Client: How does a binder grip a site made mostly of loops, where greasy side chains lie among charges and exposed backbone? My target is a fibronectin type-III domain-containing protein from cartilaginous fish, and I have a 94-residue helical minibinder.

Target: HCYLTRLLFLHPEPPDTPTNVQLSVTSSTSLTVTFEEPLCVNSAIVTRYKVEWSCHKDFTPLCGVIIMHNLSTLNCPITGLLTGKEYYIRVSAANMKGWGAPQASTPPFAAPSSE

Starting binder: SQRLYEAFVALQERIIATMRALDAIIRSDASRAEKRRRLARFRAARRRHRARVDQLLERLRRSGDLRRYRRYKAHFGAMLSVMAPMLRELAGQV

Backbone model:
């Protein structure tokens, strides 16, 4: 019982996906993704987030990546985007062990617009 | 408050290092006298870690980030709680 719990803390695993990953249009050239911490951090707290975007739903190739070291805000503006172009976004969390699996946004894509 | 989260990250690393060192001495062929000396040091380290955890948690509670406060309280509480039976195991070897 105690041995299994101590094994988990001695050897953490990367976190589960972030939750509540929401995508919104914030200008004619920008989108913003907001998210929440993973439900399970697998025995080590999150130290970074990664936001990736692409014009392709398989994320190959990526259009860009932002590594977020600021843990105070779970909000990421993505700027310099082409008006009307559809972008897919996903977010991953990392702890001391490394990066976990990404979570795609809801909606799965958006296009920057004046509205 | 970003400095506060960085302090928690650093504290976690120090607690894990303490737990790994404690696990290692428990598994080792070190003498009873050496294990007794290490036990005293690990008990002191756990007390210091607990004090630091409590200090940082209070700062987090005051900051208003109550969701993260509850999650970190549970997480660091569990880490410190696991050390108690490890210390009892080492004490049984001396």
């Amino acid at each position: 019982h105690c041995y299994l719990t101590r094994l988990l803390f001695l050897h953490p695993e990367p976190p589960d996906t972030p939750t509540n990953v929401q995508l919104s249009v914030t200008s004619s050239t920008s989108l913003t993704v907001t998210f929440e911490e993973p439900l399970c951090v697998n025995s080590a707290i999150v130290t970074r987030y990664k936001v990736e975007w692409s014009c392709h739903k398989d994320f190959t190739p990526l259009c860009g990546v932002i590594i977020m070291h600021n843990l105070s805000t779970l909000n990421c503006p993505i700027t310099g985007l082409l008006t009307g172009k559809e972008y897919y976004i996903r977010v991953s969390a990392a702890n001391m062990k490394g990066w976990g699996a990404p979570q795609a946004s809801t909606p799965p894509f958006a296009a920057p617009s004046s509205e | 408050s970003q400095r506060l989260y960085e302090a928690f990250v650093a504290l976690q690393e120090r607690i894990i290092a303490t737990m790994r060192a404690l696990d290692a001495i428990i598994r080792s062929d070190a003498s009873r006298a050496e294990k007794r000396r290490r036990l005293a040091r690990f008990r002191a380290a756990r007390r210091r870690h607990r004090a630091r955890v409590d200090q940082l948690l209070e700062r987090l509670r005051r900051s208003g980030d109550l969701r993260r406060y509850r999650r970190y309280k549970a997480h660091f509480g569990a880490m410190l709680s696991v050390m108690a039976p490890m210390l009892r195991e080492l004490a049984g070897q001396v």

Consultant: It has to cover the greasy parts while giving any buried polar groups a partner. All structures and binding effects we discuss are computed, not measured.

Client: Take binder phenylalanine 8 to histidine with phenylalanine 76 to isoleucine. Phe76 rests on the target's Ile45, which Phe8 only grazes. Is the pair predicted to harm or help?

Consultant: It is predicted to be very harmful, and no reliable bound arrangement emerges. The rings may support the fit around Ile45, but their roles cannot be separated here.

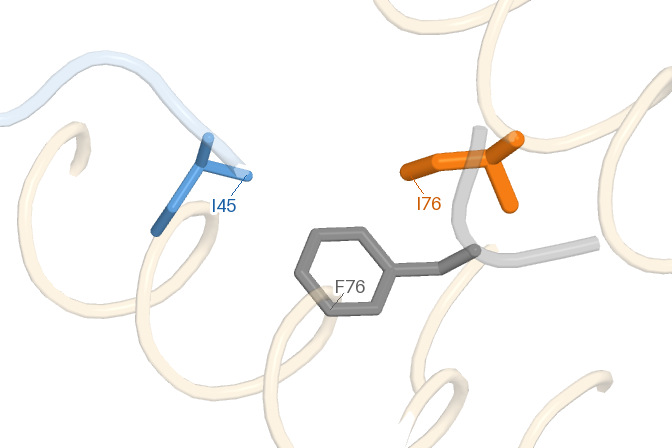
Phenylalanine 76 to isoleucine beside target Ile45, with the old side chain gray, the new one orange and the target's residues blue. Throughout, dashed lines are the polar contacts of just the one model drawn; a bond that most other predictions lack is treated as absent in the text.

Client: Binder Arg71 forms a salt bridge with target Glu37 and hydrogen bonds to the backbone of Pro38 and Leu39. Which way does predicted binding move with arginine 71 to lysine?

Consultant: Downward. Lysine keeps the salt bridge but loses the backbone bonds. In this parent sequence, arginine's broad guanidinium group probably serves more partners than a compact amine can.

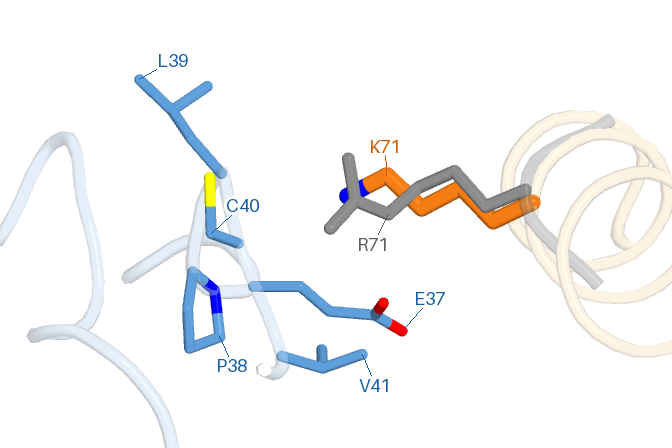
Arginine 71 to lysine, with target Glu37, Pro38 and Leu39.

Client: Suppose I combine glutamine 2 to serine and glutamine 12 to glutamate. Gln2 touches target Asn70 and bonds to the backbone of His69 and Leu71; Gln12 touches Ala44 and bonds to Ile45's backbone. Is that a predicted upgrade?

Consultant: No, a predicted downgrade. Glu12 keeps glutamine's contacts, while Ser2 has no lasting partner. That casts suspicion on the shorter serine, without isolating it.

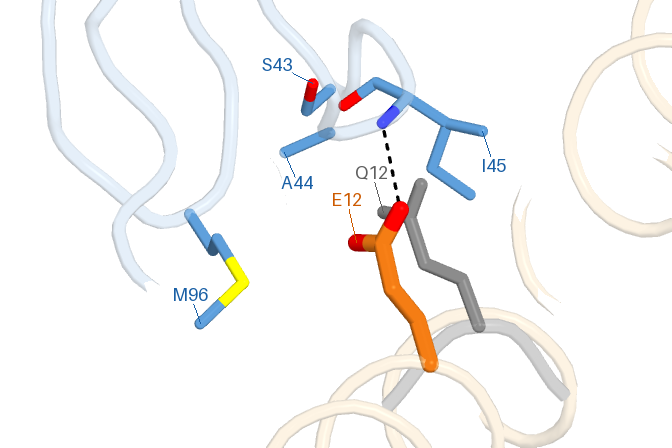
Glutamine 12 to glutamate, with target Ser43, Ala44, Ile45 and Met96.

Client: Binder Met19 and Ala78 both lie against target Phe9. Does methionine 19 to isoleucine with alanine 78 to tyrosine weaken the modelled interaction?

Consultant: Yes, severely; the model finds no convincing complex. Tyrosine may crowd Phe9, or branched isoleucine may fit poorly where flexible methionine sits.

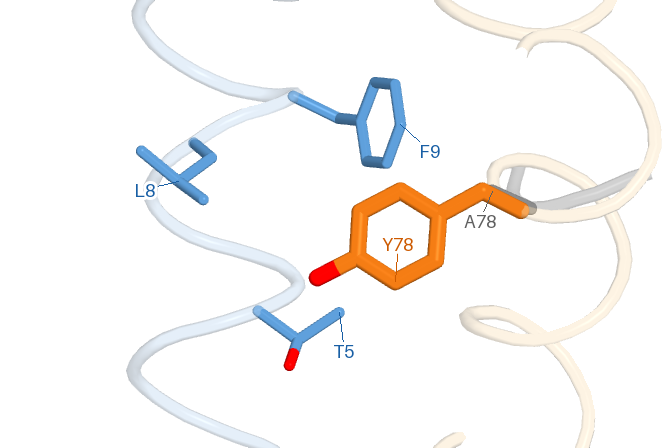
Alanine 78 to tyrosine, with target Thr5, Leu8 and Phe9.

Client: Binder Tyr72 leans on target Ile45. Against the parent sequence, would tyrosine 72 to arginine be expected to raise or lower binding?

Consultant: Lower it sharply, most likely. Arg72 gains a salt bridge to target Glu37 but leaves Ile45, as does binder Phe76. The extra charge pairing apparently cannot repay the lost hydrophobic cover.

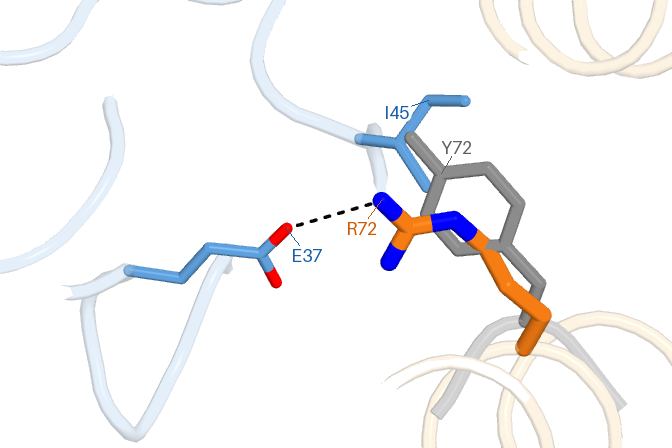
Tyrosine 72 to arginine, with target Glu37 and Ile45.

Client: Consider arginine 27 to asparagine with methionine 79 to lysine. Arg27 sits near the target's like-charged Arg6, and Met79 touches its Phe9. Harmful or helpful, by prediction?

Consultant: Helpful, and this mutant becomes the parent sequence. Asn27 makes no regular contact but removes a likely repulsion. Lys79 still touches Phe9 and adds hydrogen bonds to target Ser43's side chain and backbone, a job suited to a greasy stem with a polar tip. Either mutation could supply the gain.

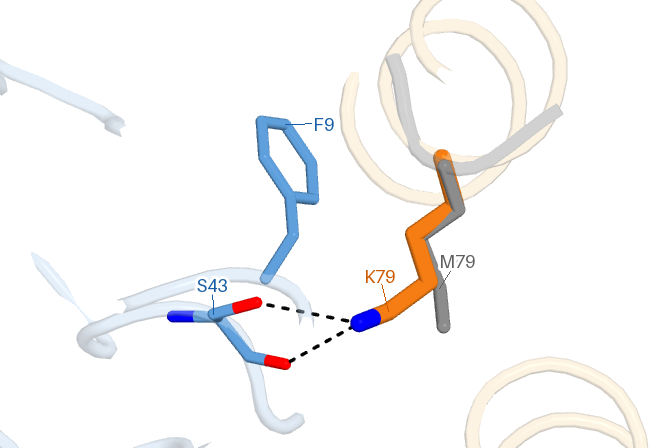
Methionine 79 to lysine, with target Phe9 and Ser43.

Client: Binder Gln2 now only skims target His69 and Asn70, while Met19 meets Phe9. Where does computed binding go with glutamine 2 to threonine and methionine 19 to asparagine?

Consultant: Nowhere; it stays about flat, so the parent sequence stands. Thr2 holds nothing steadily, and Asn19 just brushes target Leu10. Methionine's contact with Phe9 seems dispensable here, perhaps because other binder residues also cover that ring.

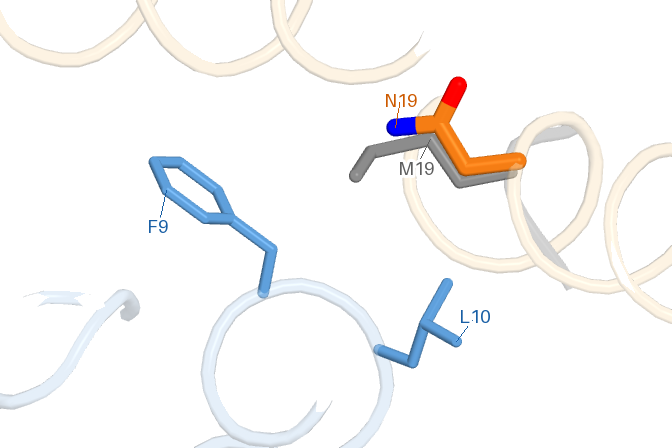
Methionine 19 to asparagine, with target Phe9 and Leu10.

Client: Suppose I swap valine 9 to methionine and arginine 68 to phenylalanine. Binder Val9 touches target Ile45; Arg68 pairs with Glu37, lies along Leu71 and bonds to its backbone. Would the model call that an upgrade?

Consultant: No, more of a wash, and neither is kept. Met9 reaches target Thr47, and Phe68 settles against Leu71 and Ser72. New packing may offset the lost polar contacts.

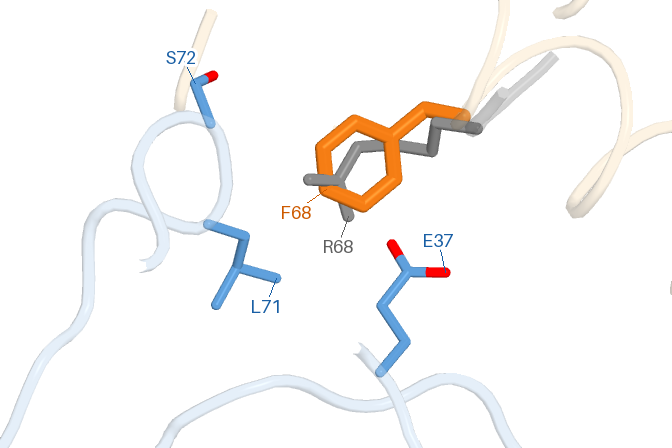
Arginine 68 to phenylalanine, with target Glu37, Leu71 and Ser72.

Client: In the current parent sequence, Arg71 lies against target Glu37, pairs with its charge and bonds to Pro38's backbone. Does arginine 71 to lysine weaken the predicted interaction here?

Consultant: No, it is essentially unaffected, and arginine stays. Lysine again keeps only the salt bridge. This parent sequence already lacks the bond to target Leu39, so there may be less to lose.

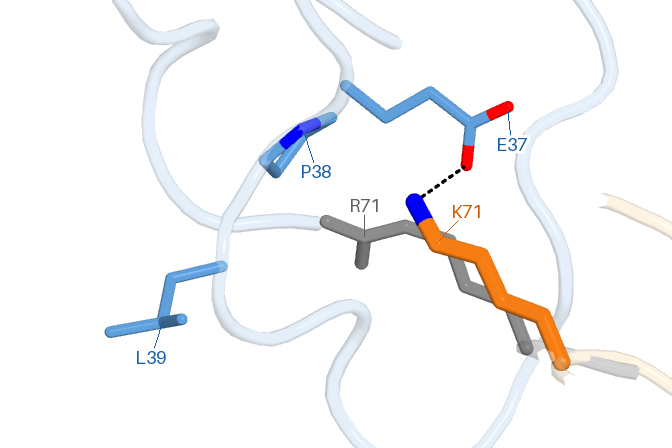
Arginine 71 to lysine, with target Glu37, Pro38 and Leu39.

Client: Would tyrosine 72 to alanine, removing the ring that rests on target Ile45, be expected to raise or lower binding?

Consultant: Lower it, most likely. Alanine no longer reaches the target. Together with the arginine mutant, this suggests that position 72 needs a large, mostly nonpolar face against Ile45.

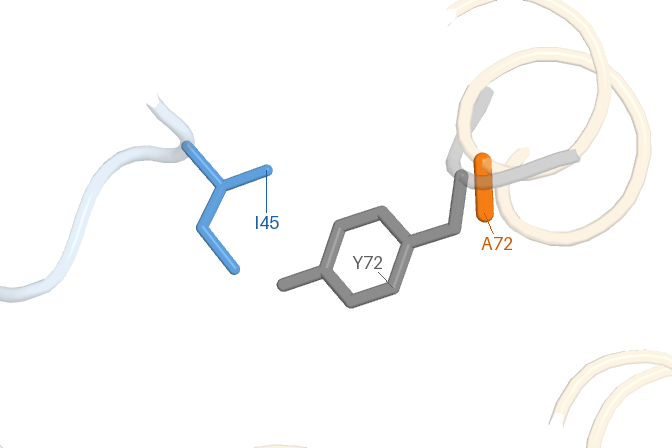
Tyrosine 72 to alanine, with target Ile45.

Client: Is glutamine 12 to glutamate alone predicted to be harmful or helpful? Gln12 still touches target Ala44 and bonds to Ile45's backbone.

Consultant: Helpful, giving a new parent sequence. Glu12 keeps those contacts, while binder Glu13 meets target Met96 and Phe76 regains Ile45. A charged carboxylate may accept the backbone hydrogen bond more strongly. The earlier loss with this mutation could reflect Ser2 or the different background.

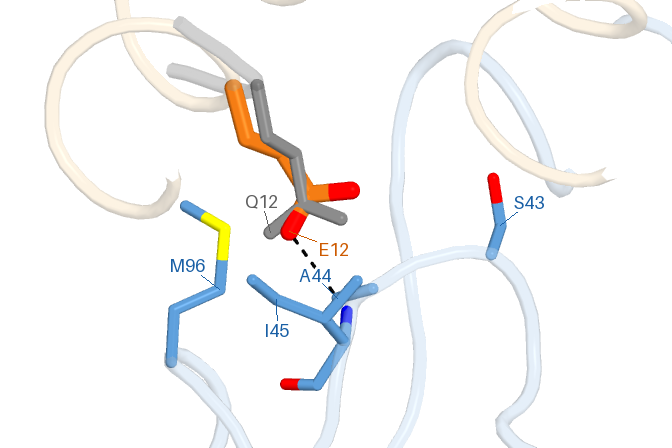
Glutamine 12 to glutamate, with target Ser43, Ala44, Ile45 and Met96.

Client: Which direction does predicted binding take with glutamate 12 to alanine plus aspartate 65 to glutamine? Glu12 holds target Ala44 and Ile45, and Asp65, in a binder loop, grazes target Ser72.

Consultant: Steeply downward. Ala12 loses its hold, while Gln65 grazes Ser72 as before. The likelier cause is leaving Ile45's backbone without its partner, though the mutations come together.

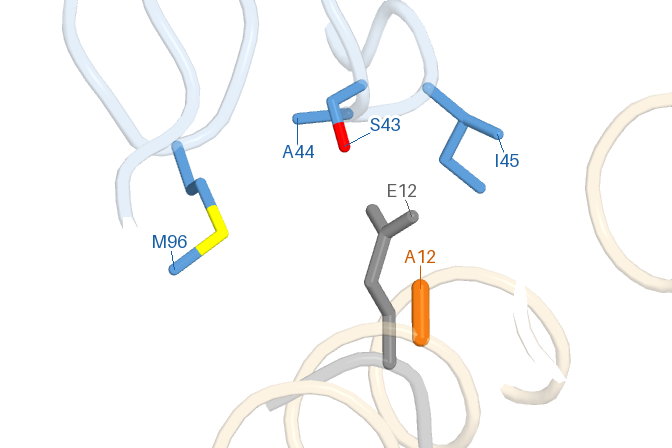
Glutamate 12 to alanine, with target Ser43, Ala44, Ile45 and Met96.

Client: Suppose I try phenylalanine 8 to isoleucine, where the binder's ring scarcely reaches target Ile45. Is that an expected upgrade?

Consultant: No, an expected downgrade. Ile8 makes similarly faint contact, but binder Phe76 comes off Ile45. Phe8 may brace its neighbours, which would also fit the mutant containing His8.

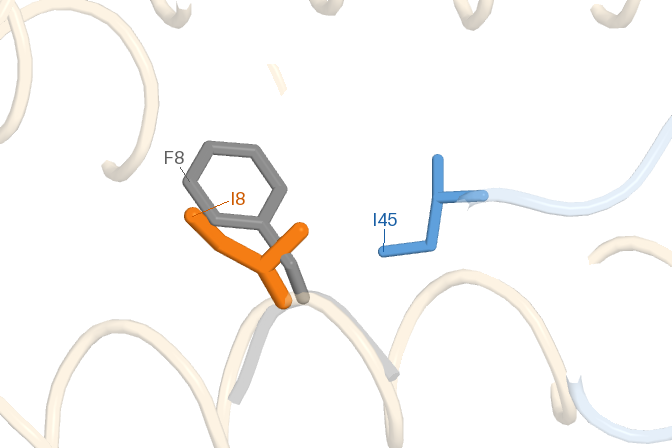
Phenylalanine 8 to isoleucine, with target Ile45.

Client: Binder Tyr5 has no persistent target contact in this parent sequence. Does tyrosine 5 to aspartate weaken the computed interaction?

Consultant: No, the computed interaction tightens, and Asp5 joins the parent sequence. It only brushes target His69 and Leu71, which hardly explains the gain. Elsewhere, binder Asp65 bonds to target Ser72 and Arg67 lies against Glu37, so shedding the ring may let that region settle.

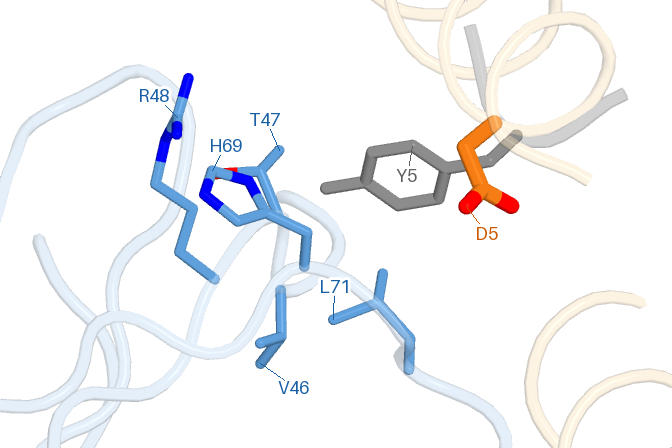
Tyrosine 5 to aspartate, with target Val46, Thr47, His69 and Leu71.

Client: Take isoleucine 16 to tyrosine with arginine 67 to alanine. Ile16 touches target Pro12 and Met96. Arg67 pairs with Glu37, touches Leu74 and bonds to the backbone of Leu71 and Ser72. Should binding be expected to rise or fall?

Consultant: Fall a long way, most likely. Tyr16 keeps isoleucine's partners and adds target Leu10, but Ala67 loses contact. Arginine's tie between target loops is the more obvious loss, although tyrosine's bulk may contribute.

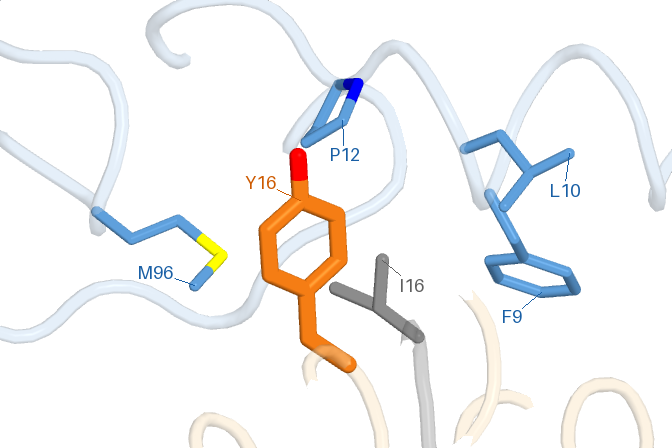
Isoleucine 16 to tyrosine, with target Phe9, Leu10, Pro12 and Met96.

Client: Is glutamate 12 to tyrosine, replacing the binder's link to target Ala44 and Ile45's backbone, harmful or helpful in the predictions?

Consultant: Very harmful, with no dependable docking predicted. The ring is probably too large to reproduce that hydrogen bond. Glutamine and glutamate both fit here, whereas alanine falls short.

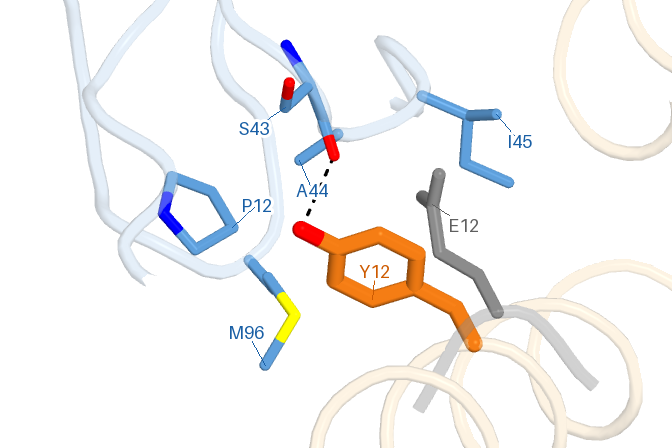
Glutamate 12 to tyrosine, with target Ser43, Ala44, Ile45 and Met96.

Client: Binder Glu13 touches target Met96, and Arg68 now lies on Leu71 and bonds to Ser72. Which way does modelled binding move with glutamate 13 to asparagine and arginine 68 to tyrosine?

Consultant: Downward. Asn13 hardly reaches Met96. Tyr68 stays on Leu71 and bonds to its backbone, but the bonds from binder positions 65 and 68 to Ser72 disappear. Either mutation may be responsible, especially as an earlier mutant tolerates a ring at 68.

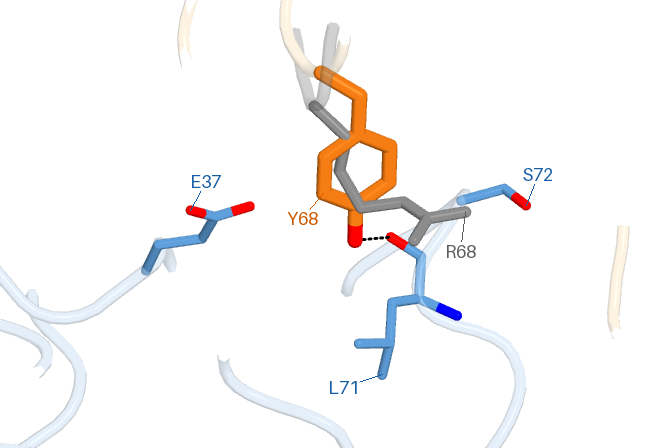
Arginine 68 to tyrosine, with target Glu37, Leu71 and Ser72.

Client: Which design comes out best overall?

Consultant: The one carrying tyrosine 5 to aspartate, glutamine 12 to glutamate, arginine 27 to asparagine and methionine 79 to lysine. It is predicted to bind far better than the start, with a confidently modelled interface.

Final binder: SQRLDEAFVALEERIIATMRALDAIINSDASRAEKRRRLARFRAARRRHRARVDQLLERLRRSGDLRRYRRYKAHFGAKLSVMAPMLRELAGQV

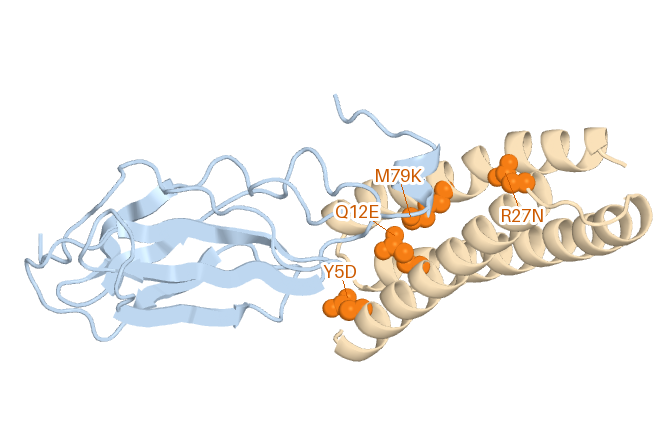
The whole final complex, with the target pale blue, the binder pale orange and the side chains that differ from the start as orange spheres.

Client: What does this target want from a binder?

Consultant: The predictions favor covering target Ile45 with the rings of binder Tyr72 and Phe76, keeping Phe8 nearby, and meeting Ile45's backbone with a slender hydrogen bond acceptor at 12, preferably glutamate. The best design surrounds target Phe9 with Met19, Ala78, Val82 and the stem of Lys79, whose tip reaches Ser43.

They also favor positive side chains facing target Glu37: binder Arg67, which ties in the neighbouring loop's backbone, and Arg71, where lysine is only sometimes tolerated. Small, acidic aspartate is preferred over tyrosine at 5. Near target Arg6, the best design has neutral Asn27 and a salt bridge from Glu89.

The predictions argue against shrinking or greatly enlarging residue 12 and against giving up the ring at 72, even for a salt bridge. Less certainly, since the evidence comes from paired mutations, avoid bulk at 78, a truncated side chain at 67 and positive charge beside target Arg6.